A binder at this site has to cover exposed hydrophobic side chains while accommodating the charges around them, acidic on a helix and basic on a neighbouring strand and loop. The target is the ribonuclease P protein component of a Bacteroidales bacterium, and the binder is a nanobody. All structures and outcomes here are model predictions, not laboratory measurements.

Target: MRLFFGKSEKLTSEKEIDQLFLKGRSSFLYPIKSIYLINEEEATGSRVLITVSKKNLKNASDRNLVKRRLREAYRINSHQLKETLTEKNLNISLAFIYSSSKIISFDKIETLVIKHLSNLTAIIEKRE

Starting nanobody: EVQLVESGGGLVQAGGSLRLSCVASGITLNPLANAWYRQPPGNERDWVATIGIASTKYADSVKGRFTVSRDNAKNTLYLQMNSLEPEDTATYYCWDFVDEIWGQGTLVTVSS

In silico complex, binder last:
């Protein structure tokens, strides 16, 4: 099992990012929003974009700290989602957006990321 | 203070054109997604157009007449509105998707 967030897992394609924001479905567990889009003609897998609202966290160092915590929480907890995607032969685009003026602890970020991923995994498991 | 400020609205005759601007201050517009919405008098706020990193999408009612664009150097979102019709009368708002900021709006009135 891989426990790191590699280059192939980052969502960097402008076309894919645009489709995610234009067509994706969102879920909000304060202060973390997730957006996902199931891609129909892609190789199996997942790509993730992590972004932090500049409105709420104006210092770049604070935003980078939150981004690191979100990446780590995803890295540690994404294995079940990835297994389900492989079983279903699905590809997804995923974004996490942090929208708070307060930097919450890693434990709270991880709890919310686990819930986002569990809910998404359940949606994918029900898909035929 | 972080805000989006729309300008360029006004009274115009049907068939005319207006260019709306939305300037972000205290923050850089997030390039992932920005949008224009409008609220006709007595109605709900309707989506008009969205601009992503490299693509745009329009409501069917404005396709071919309106063009959304963004100038990152000027931190400004634009809406070029051509062939205006009375049903385009509304207060127009800009929106930053990631930062979830609405502008205060600019009124466009299209007379017949």
């Amino acid at each position: 099992m891989r426990l790191f967030f590699g280059k192939s897992e980052k969502l960097t394609s402008e076309k894919e990012i645009d489709q995610l924001f234009l067509k994706g479905r969102s879920s909000f567990l304060y202060p973390i929003k997730s957006i996902y889009l199931i891609n129909e003609e892609e190789a199996t897998g997942s790509r993730v974009l992590i972004t932090v609202s500049k409105k709420n966290l104006k210092n770049a160092s604070d935003r980078n700290l939150v981004k690191r915590r979100l990446r780590e929480a995803y890295r540690i907890n994404s294995h079940q989602l990835k297994e389900t995607l492989t079983e279903k032969n699905l590809n997804i685009s995923l974004a996490f957006i942090y929208s708070s003026s307060k930097i919450i602890s890693f434990d709270k970020i991880e709890t919310l990321v686990i819930k986002h991923l569990s809910n998404l995994t359940a949606i994918i498991e029900k898909r035929e | 203070e972080v805000q989006l400020v729309e300008s360029g609205g006004g009274l115009v005759q049907a068939g005319g054109s207006l260019r709306l601007s939305c300037v972000a201050s205290g923050i850089t517009l997030n390039p992932l997604a920005n949008a224009w919405y409008r609220q006709p008098p007595g109605n709900e706020r309707d989506w008009v157009a969205t601009i992503g990193i490299a693509s745009t999408k329009y409501a069917d009612s404005v396709k071919g007449r309106f063009t959304v664009s963004r100038d990152n150097a000027k931190n400004t979102l634009y809406l070029q509105m051509n062939s205006l019709e009375p049903e385009d009368t509304a207060t127009y708002y800009c929106w930053d998707f990631v930062d979830e900021i609405w502008g205060q709006g600019t009124l466009v009135t299209v007379s017949s």

Numbering is sequential along each chain, not by an antibody scheme. Each step mutates the best design so far and is compared with it.

## Step 1

Q: In binder CDR2, I53 rests on target E14 and I17, and both its backbone and S55 hydrogen-bond to target D18. With I53→F + S55→Y, would predicted binding get stronger?

A: No, it would weaken greatly, and no reliable pose emerges. Two aromatic rings may crowd the helix, so the starting design stays.

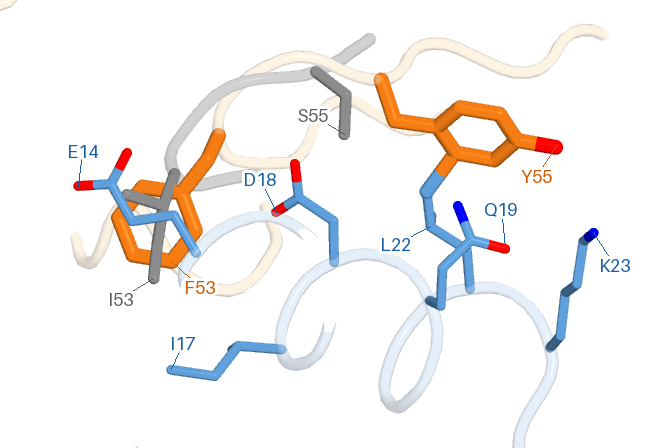
I53→F + S55→Y near target E14, I17 and D18, with old side chains gray, new ones orange and target residues blue. Throughout, dashed lines are the polar contacts of just the one model drawn; the text goes by what most predictions agree on, which may be fewer bonds.

## Step 2

Q: The backbone of binder A54 bonds to target D18, and binder K57 lies against target L22. Is the predicted effect of A54→S + K57→A on affinity positive, negative or null?

A: Positive, and both are carried forward. Serine adds a hydrogen bond to D18, while alanine still reaches L22 and removes a positive charge facing a lysine-rich target. Either could help.

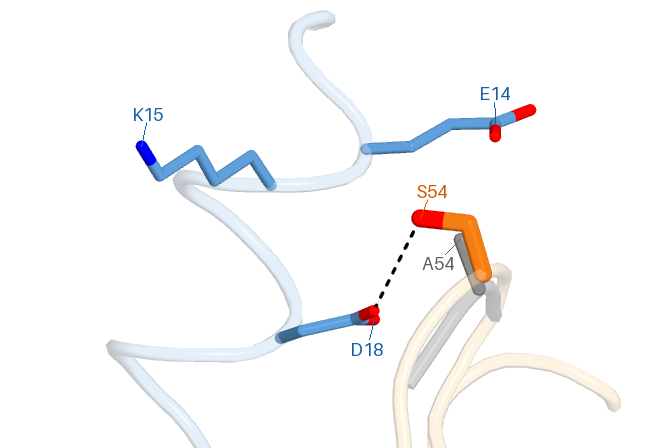
A54→S beside target E14, K15 and D18.

## Step 3

Q: Binder L32, in CDR1, touches target F21, and I53 touches target E14 and I17. With L32→M + I53→R, is modelled binding tightened or loosened?

A: Much loosened, by the look of it, with no dependable pose, so neither is kept. Arginine could pair with E14 but may suit hydrophobic I17 poorly.

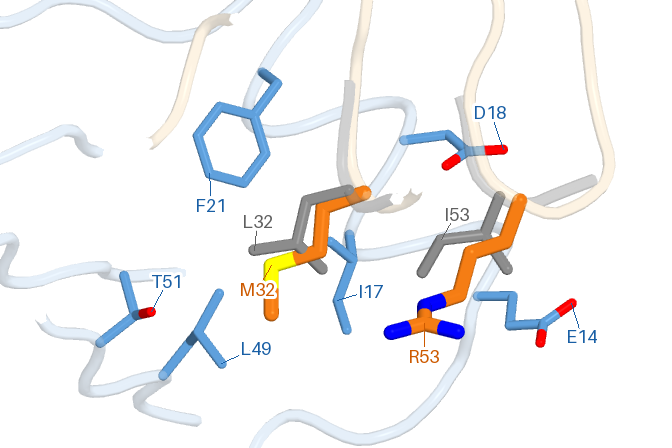
L32→M + I53→R near target E14, I17 and F21.

## Step 4

Q: Binder L32 meets target F21, while G52 only grazes target D18. Judge the L32→F + G52→R variant: does predicted binding drop?

A: Yes, steeply, and the pair is discarded. The model cannot place the binder with confidence. Either larger side chain might obstruct the approach to the helix.

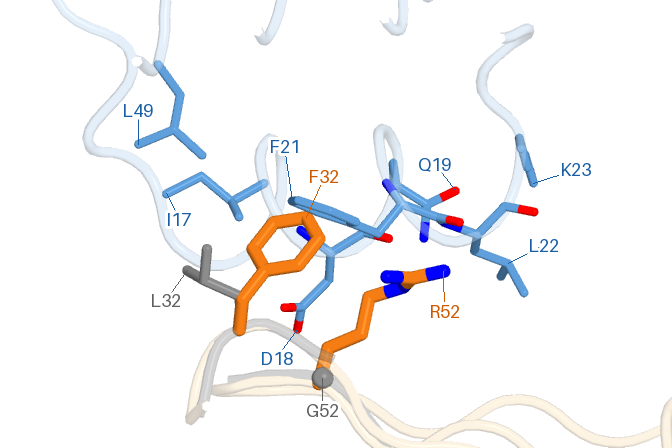
L32→F + G52→R overlaid on the earlier pose, near target D18, F21 and L22.

## Step 5

Q: Binder I53 covers target I17, and S55 bonds to target D18. Would I53→H + S55→D strengthen predicted binding?

A: No, it would be far weaker, with an uncertain pose, and neither stays. Aspartate probably repels D18, and histidine is a more polar partner for I17.

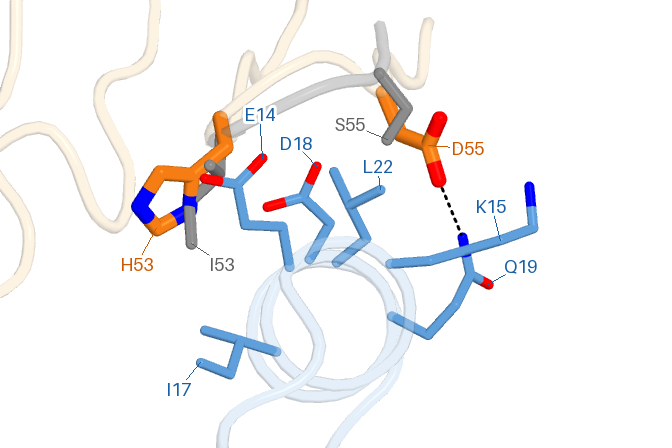
I53→H + S55→D near target E14, I17 and D18.

## Step 6

Q: Binder G52 skims target D18, and I53 sits on target E14 and I17. What is the expected effect of G52→Y + I53→Y on affinity?

A: Strongly negative, so both are dropped. No trustworthy pose is found, perhaps because adjacent tyrosines cannot fit while the loop's backbone stays close to D18.

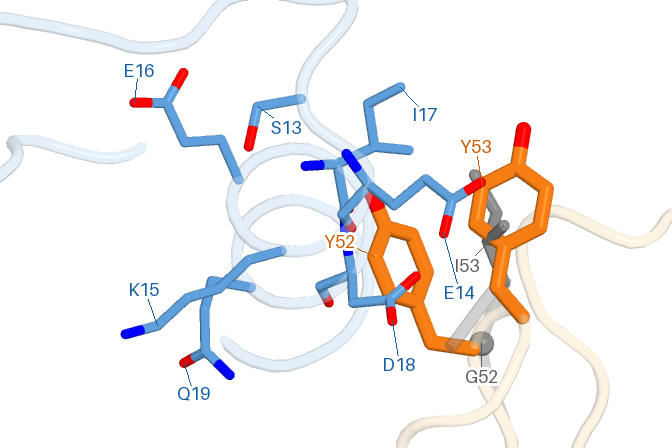
G52→Y + I53→Y overlaid on the earlier pose, near target E14, I17 and D18.

## Step 7

Q: Binder I27, in CDR1, leans on target K54 and K55, and I53 on target E14 and I17. Does I27→Q + I53→H tighten or loosen modelled binding?

A: It loosens it greatly, leaving no settled pose, and is rejected. Polar replacements may sacrifice hydrophobic contact at both ends of the site.

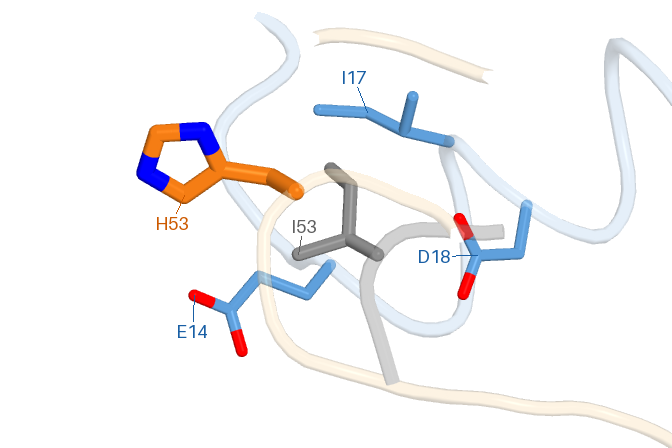
I53→H beside target E14, I17 and D18.

## Step 8

Q: Binder L32 contacts target F21, and S55 bonds to target D18 through both backbone and side chain. Does predicted binding drop with L32→Y + S55→K?

A: Yes, sharply, and neither is kept. Tyrosine reaches target I17, F21, L49 and T51, and binder D99 gains contact with target S53. Lysine keeps the backbone bond to D18 but loses the side-chain bond and forms no salt bridge, which may outweigh the extra packing.

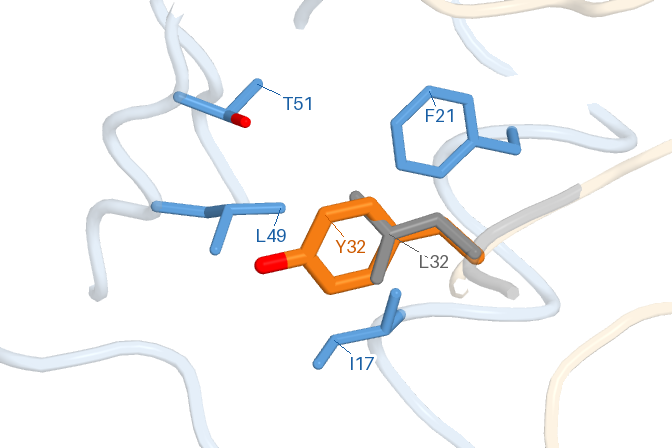
L32→Y among target I17, F21, L49 and T51.

## Step 9

Q: Binder S54 bonds to target D18, and F97, in CDR3, lies on target F21. If the binder carried S54→A + F97→E, would predicted binding get stronger?

A: Yes, and this becomes the best design so far. Glutamate still touches F21 and adds a salt bridge to target K33. That plausibly outweighs losing the serine's hydrogen bond and binder V98's contact with target T51, though neither mutation is tried alone.

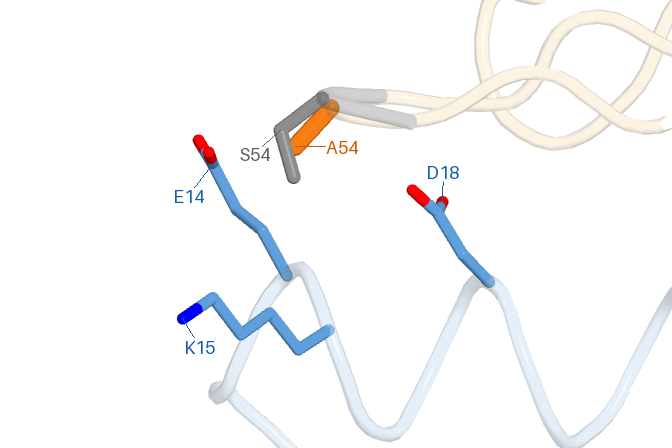
S54→A beside target E14, K15 and D18.

## Step 10

Q: Binder E97 touches target F21 and pairs with target K33. Is the predicted effect of E97→R positive, negative or null?

A: Negative, so glutamate stays. Arginine still touches F21 and hydrogen-bonds to its backbone and to target S26. Binder W47 gains contact with target L22, while D99 loses its bond to target K55's backbone. Replacing the salt bridge with a like charge near K33 is the likely cost.

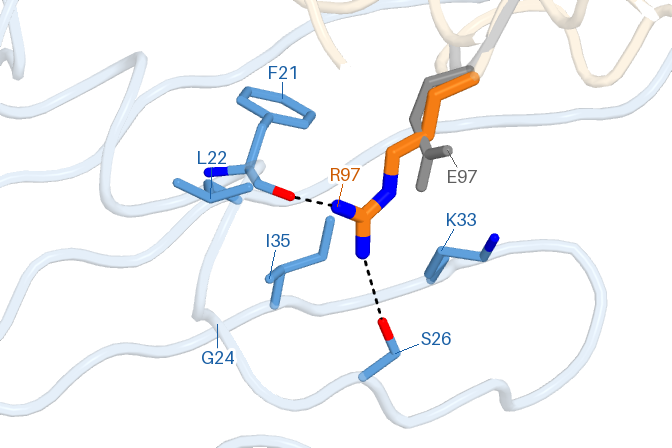
E97→R near target F21, S26 and K33.

## Step 11

Q: Binder E97 meets target F21 and K33, and I101 rests on target K55. With E97→F + I101→Y, is modelled binding tightened or loosened?

A: Loosened considerably, and both are discarded. The rings keep contact with F21 and K55 respectively, but the salt bridge disappears. This fits a preference for an acid at 97, although tyrosine may share the blame.

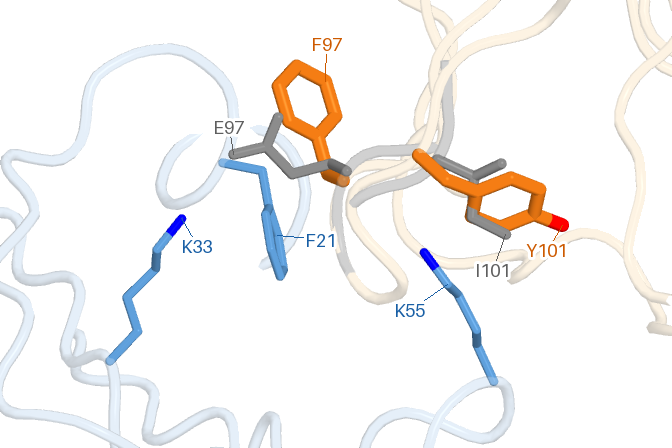
E97→F + I101→Y near target F21, K33 and K55.

## Step 12

Q: Binder T50 brushes target L22, and I53 lies on target E14 and I17. Judge T50→S + I53→T: does predicted binding drop?

A: Yes, it drops, and neither is kept. Serine still brushes L22. Threonine adds hydrogen bonds to target D18 and the E14 backbone but no longer reaches I17, suggesting that polar bonds do not replace that hydrophobic contact.

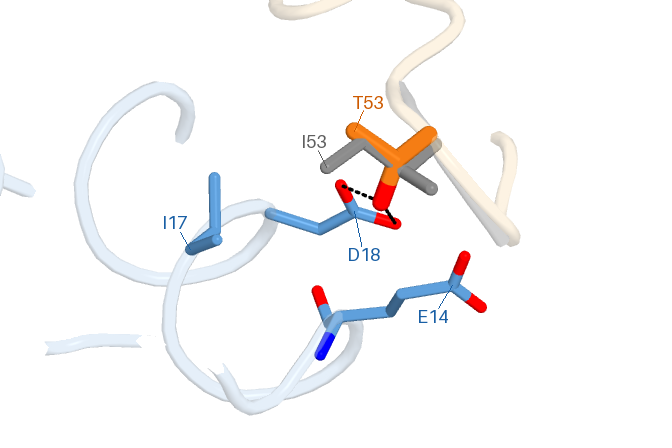
I53→T beside target E14, I17 and D18.

## Step 13

Q: Binder G52 makes only glancing contact with target D18. Would G52→L strengthen predicted binding?

A: Yes, and it is carried forward. Leucine packs against target D18, F21 and L22, apparently filling a hydrophobic gap that glycine leaves empty. The earlier arginine and tyrosine may have been too large or polar, though both came with another mutation.

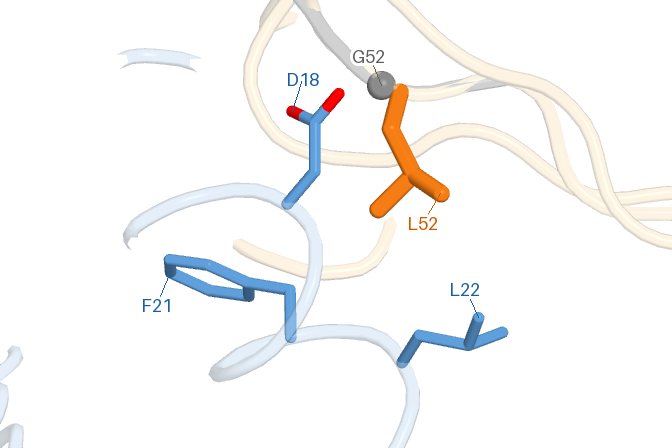
G52→L beside target D18, F21 and L22.

## Step 14

Q: Binder L32 touches target F21 and L49, and I53 touches target E14 and I17. What is the expected effect of L32→I + I53→N on affinity?

A: Strongly negative, with no credible pose, so both are dropped. Asparagine probably covers I17 poorly, and isoleucine's different branching may also matter.

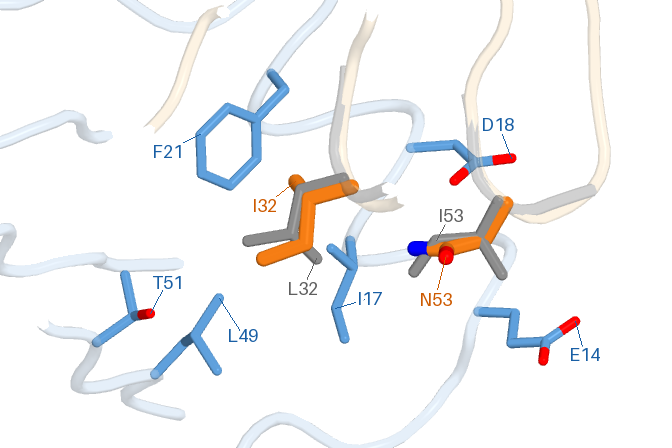
L32→I + I53→N near target I17, F21 and L49.

## Step 15

Q: Binder L52 nestles against target D18, F21 and L22. Does L52→P tighten or loosen modelled binding?

A: It loosens it greatly, so leucine stays. Proline touches only D18, although binder T50 gains contact with L22. The short ring probably leaves the hydrophobic gap open and may strain the loop.

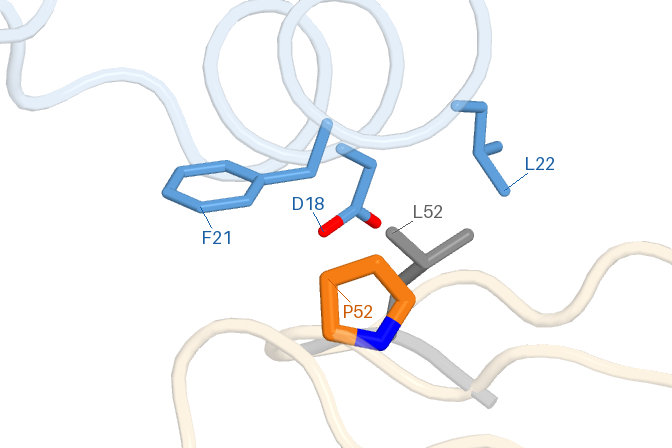
L52→P beside target D18, F21 and L22.

## Step 16

Q: Binder A54 and S55 bond to target D18 through their backbones, and S55 through its hydroxyl too. Does predicted binding drop with A54→H + S55→R?

A: Yes, steeply, and neither is kept. Histidine touches and hydrogen-bonds to target E14, and both backbone bonds survive. However, arginine merely lies against D18, and binder A57 loses target L22. A small hydroxyl seems to serve D18 better than a long cation.

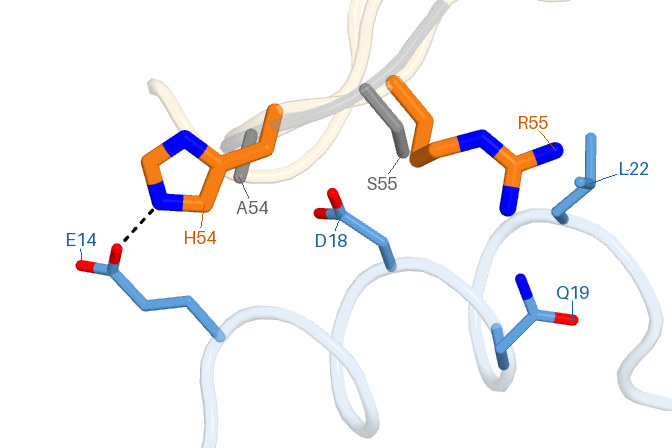
A54→H + S55→R near target E14, D18 and L22.

## Step 17

Q: Binder I27 rests on target K54 and K55, and A33 on target F21. Would I27→L + A33→L make predicted binding stronger?

A: No, much weaker, and both are discarded. L27 holds no lasting contact. L33 touches F21, but binder V98 loses F21 and A57 loses target L22, as though the extra bulk pushes the surfaces apart.

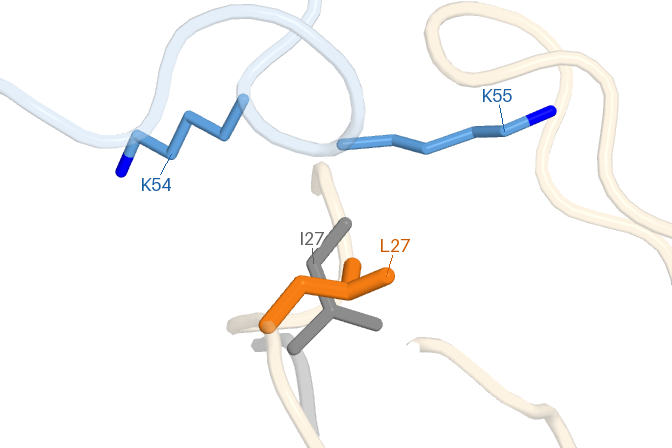
I27→L beside target K54 and K55.

## Step 18

Q: Binder L32 meets target F21 and L49, and I53 meets target E14 and I17. Is the predicted effect of L32→V + I53→R positive, negative or null?

A: Strongly negative, with no reliable pose, and neither stays. Valine may fall short of its partners, while arginine again puts a charge near I17.

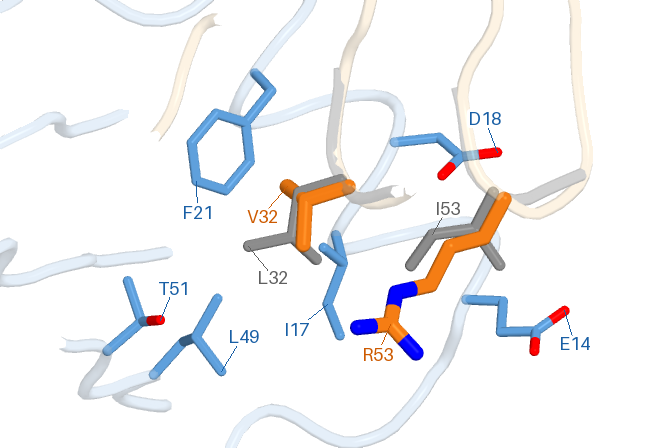
L32→V + I53→R near target I17, F21 and L49.

## Step 19

Q: Binder I27 lies along target K54 and K55. With I27→T, is modelled binding tightened or loosened?

A: Loosened, by the look of it, so isoleucine stays. Threonine only grazes K54. Binder D99 loses its bond to K54's backbone, while its own backbone gains one to K55. Isoleucine's size and shape probably suit the lysines' hydrocarbon stems.

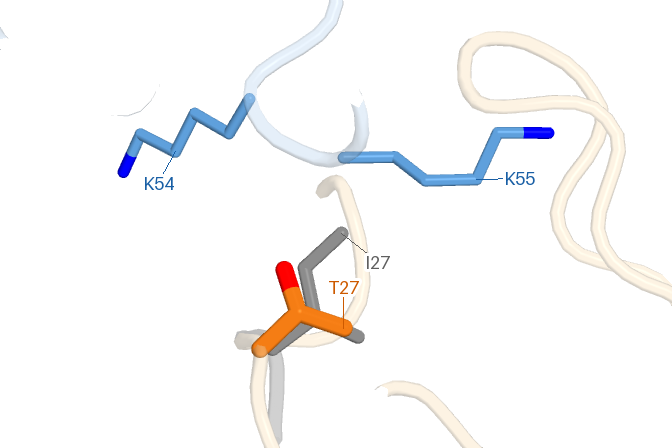
I27→T beside target K54 and K55.

## What this target wants

The best design overall comes from step 13 and carries G52→L + K57→A + F97→E. It is predicted to bind far better than the start, with a confidently modelled interface.

Final nanobody: EVQLVESGGGLVQAGGSLRLSCVASGITLNPLANAWYRQPPGNERDWVATILIASTAYADSVKGRFTVSRDNAKNTLYLQMNSLEPEDTATYYCWDEVDEIWGQGTLVTVSS

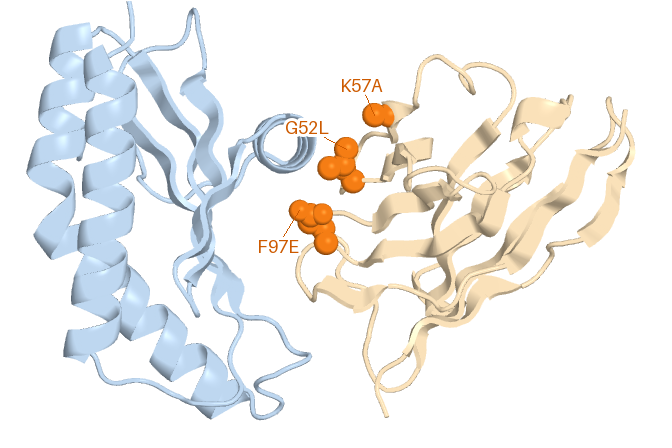
The final complex, with the target pale blue, the binder pale orange and side chains that differ from the start as orange spheres.

The predictions favor hydrophobic cover for target I17, F21, L22 and L49, supplied by binder L32, A33, L52, I53, A57 and V98. Leucine at 52 is the one gain isolated by a single mutation. Every replacement at 32, 33 or 53 fares worse, though always alongside another change.

At target D18, they favor backbone hydrogen bonds from binder positions 53 to 55, with a small residue at 54 and serine at 55. Near the target's lysines, they favor acids and isoleucines: binder E97 and E100 pair with K33, D99 bonds to S53 and the K54 backbone, I27 lies along K54 and K55, and I101 rests on K55.

They argue against proline at binder position 52, aromatic or polar residues at 53, bulky or charged ones at 55, a positive charge at 97 and a smaller polar residue at 27. Added hydrogen bonds seem a poor trade when they cost hydrophobic cover or a salt bridge.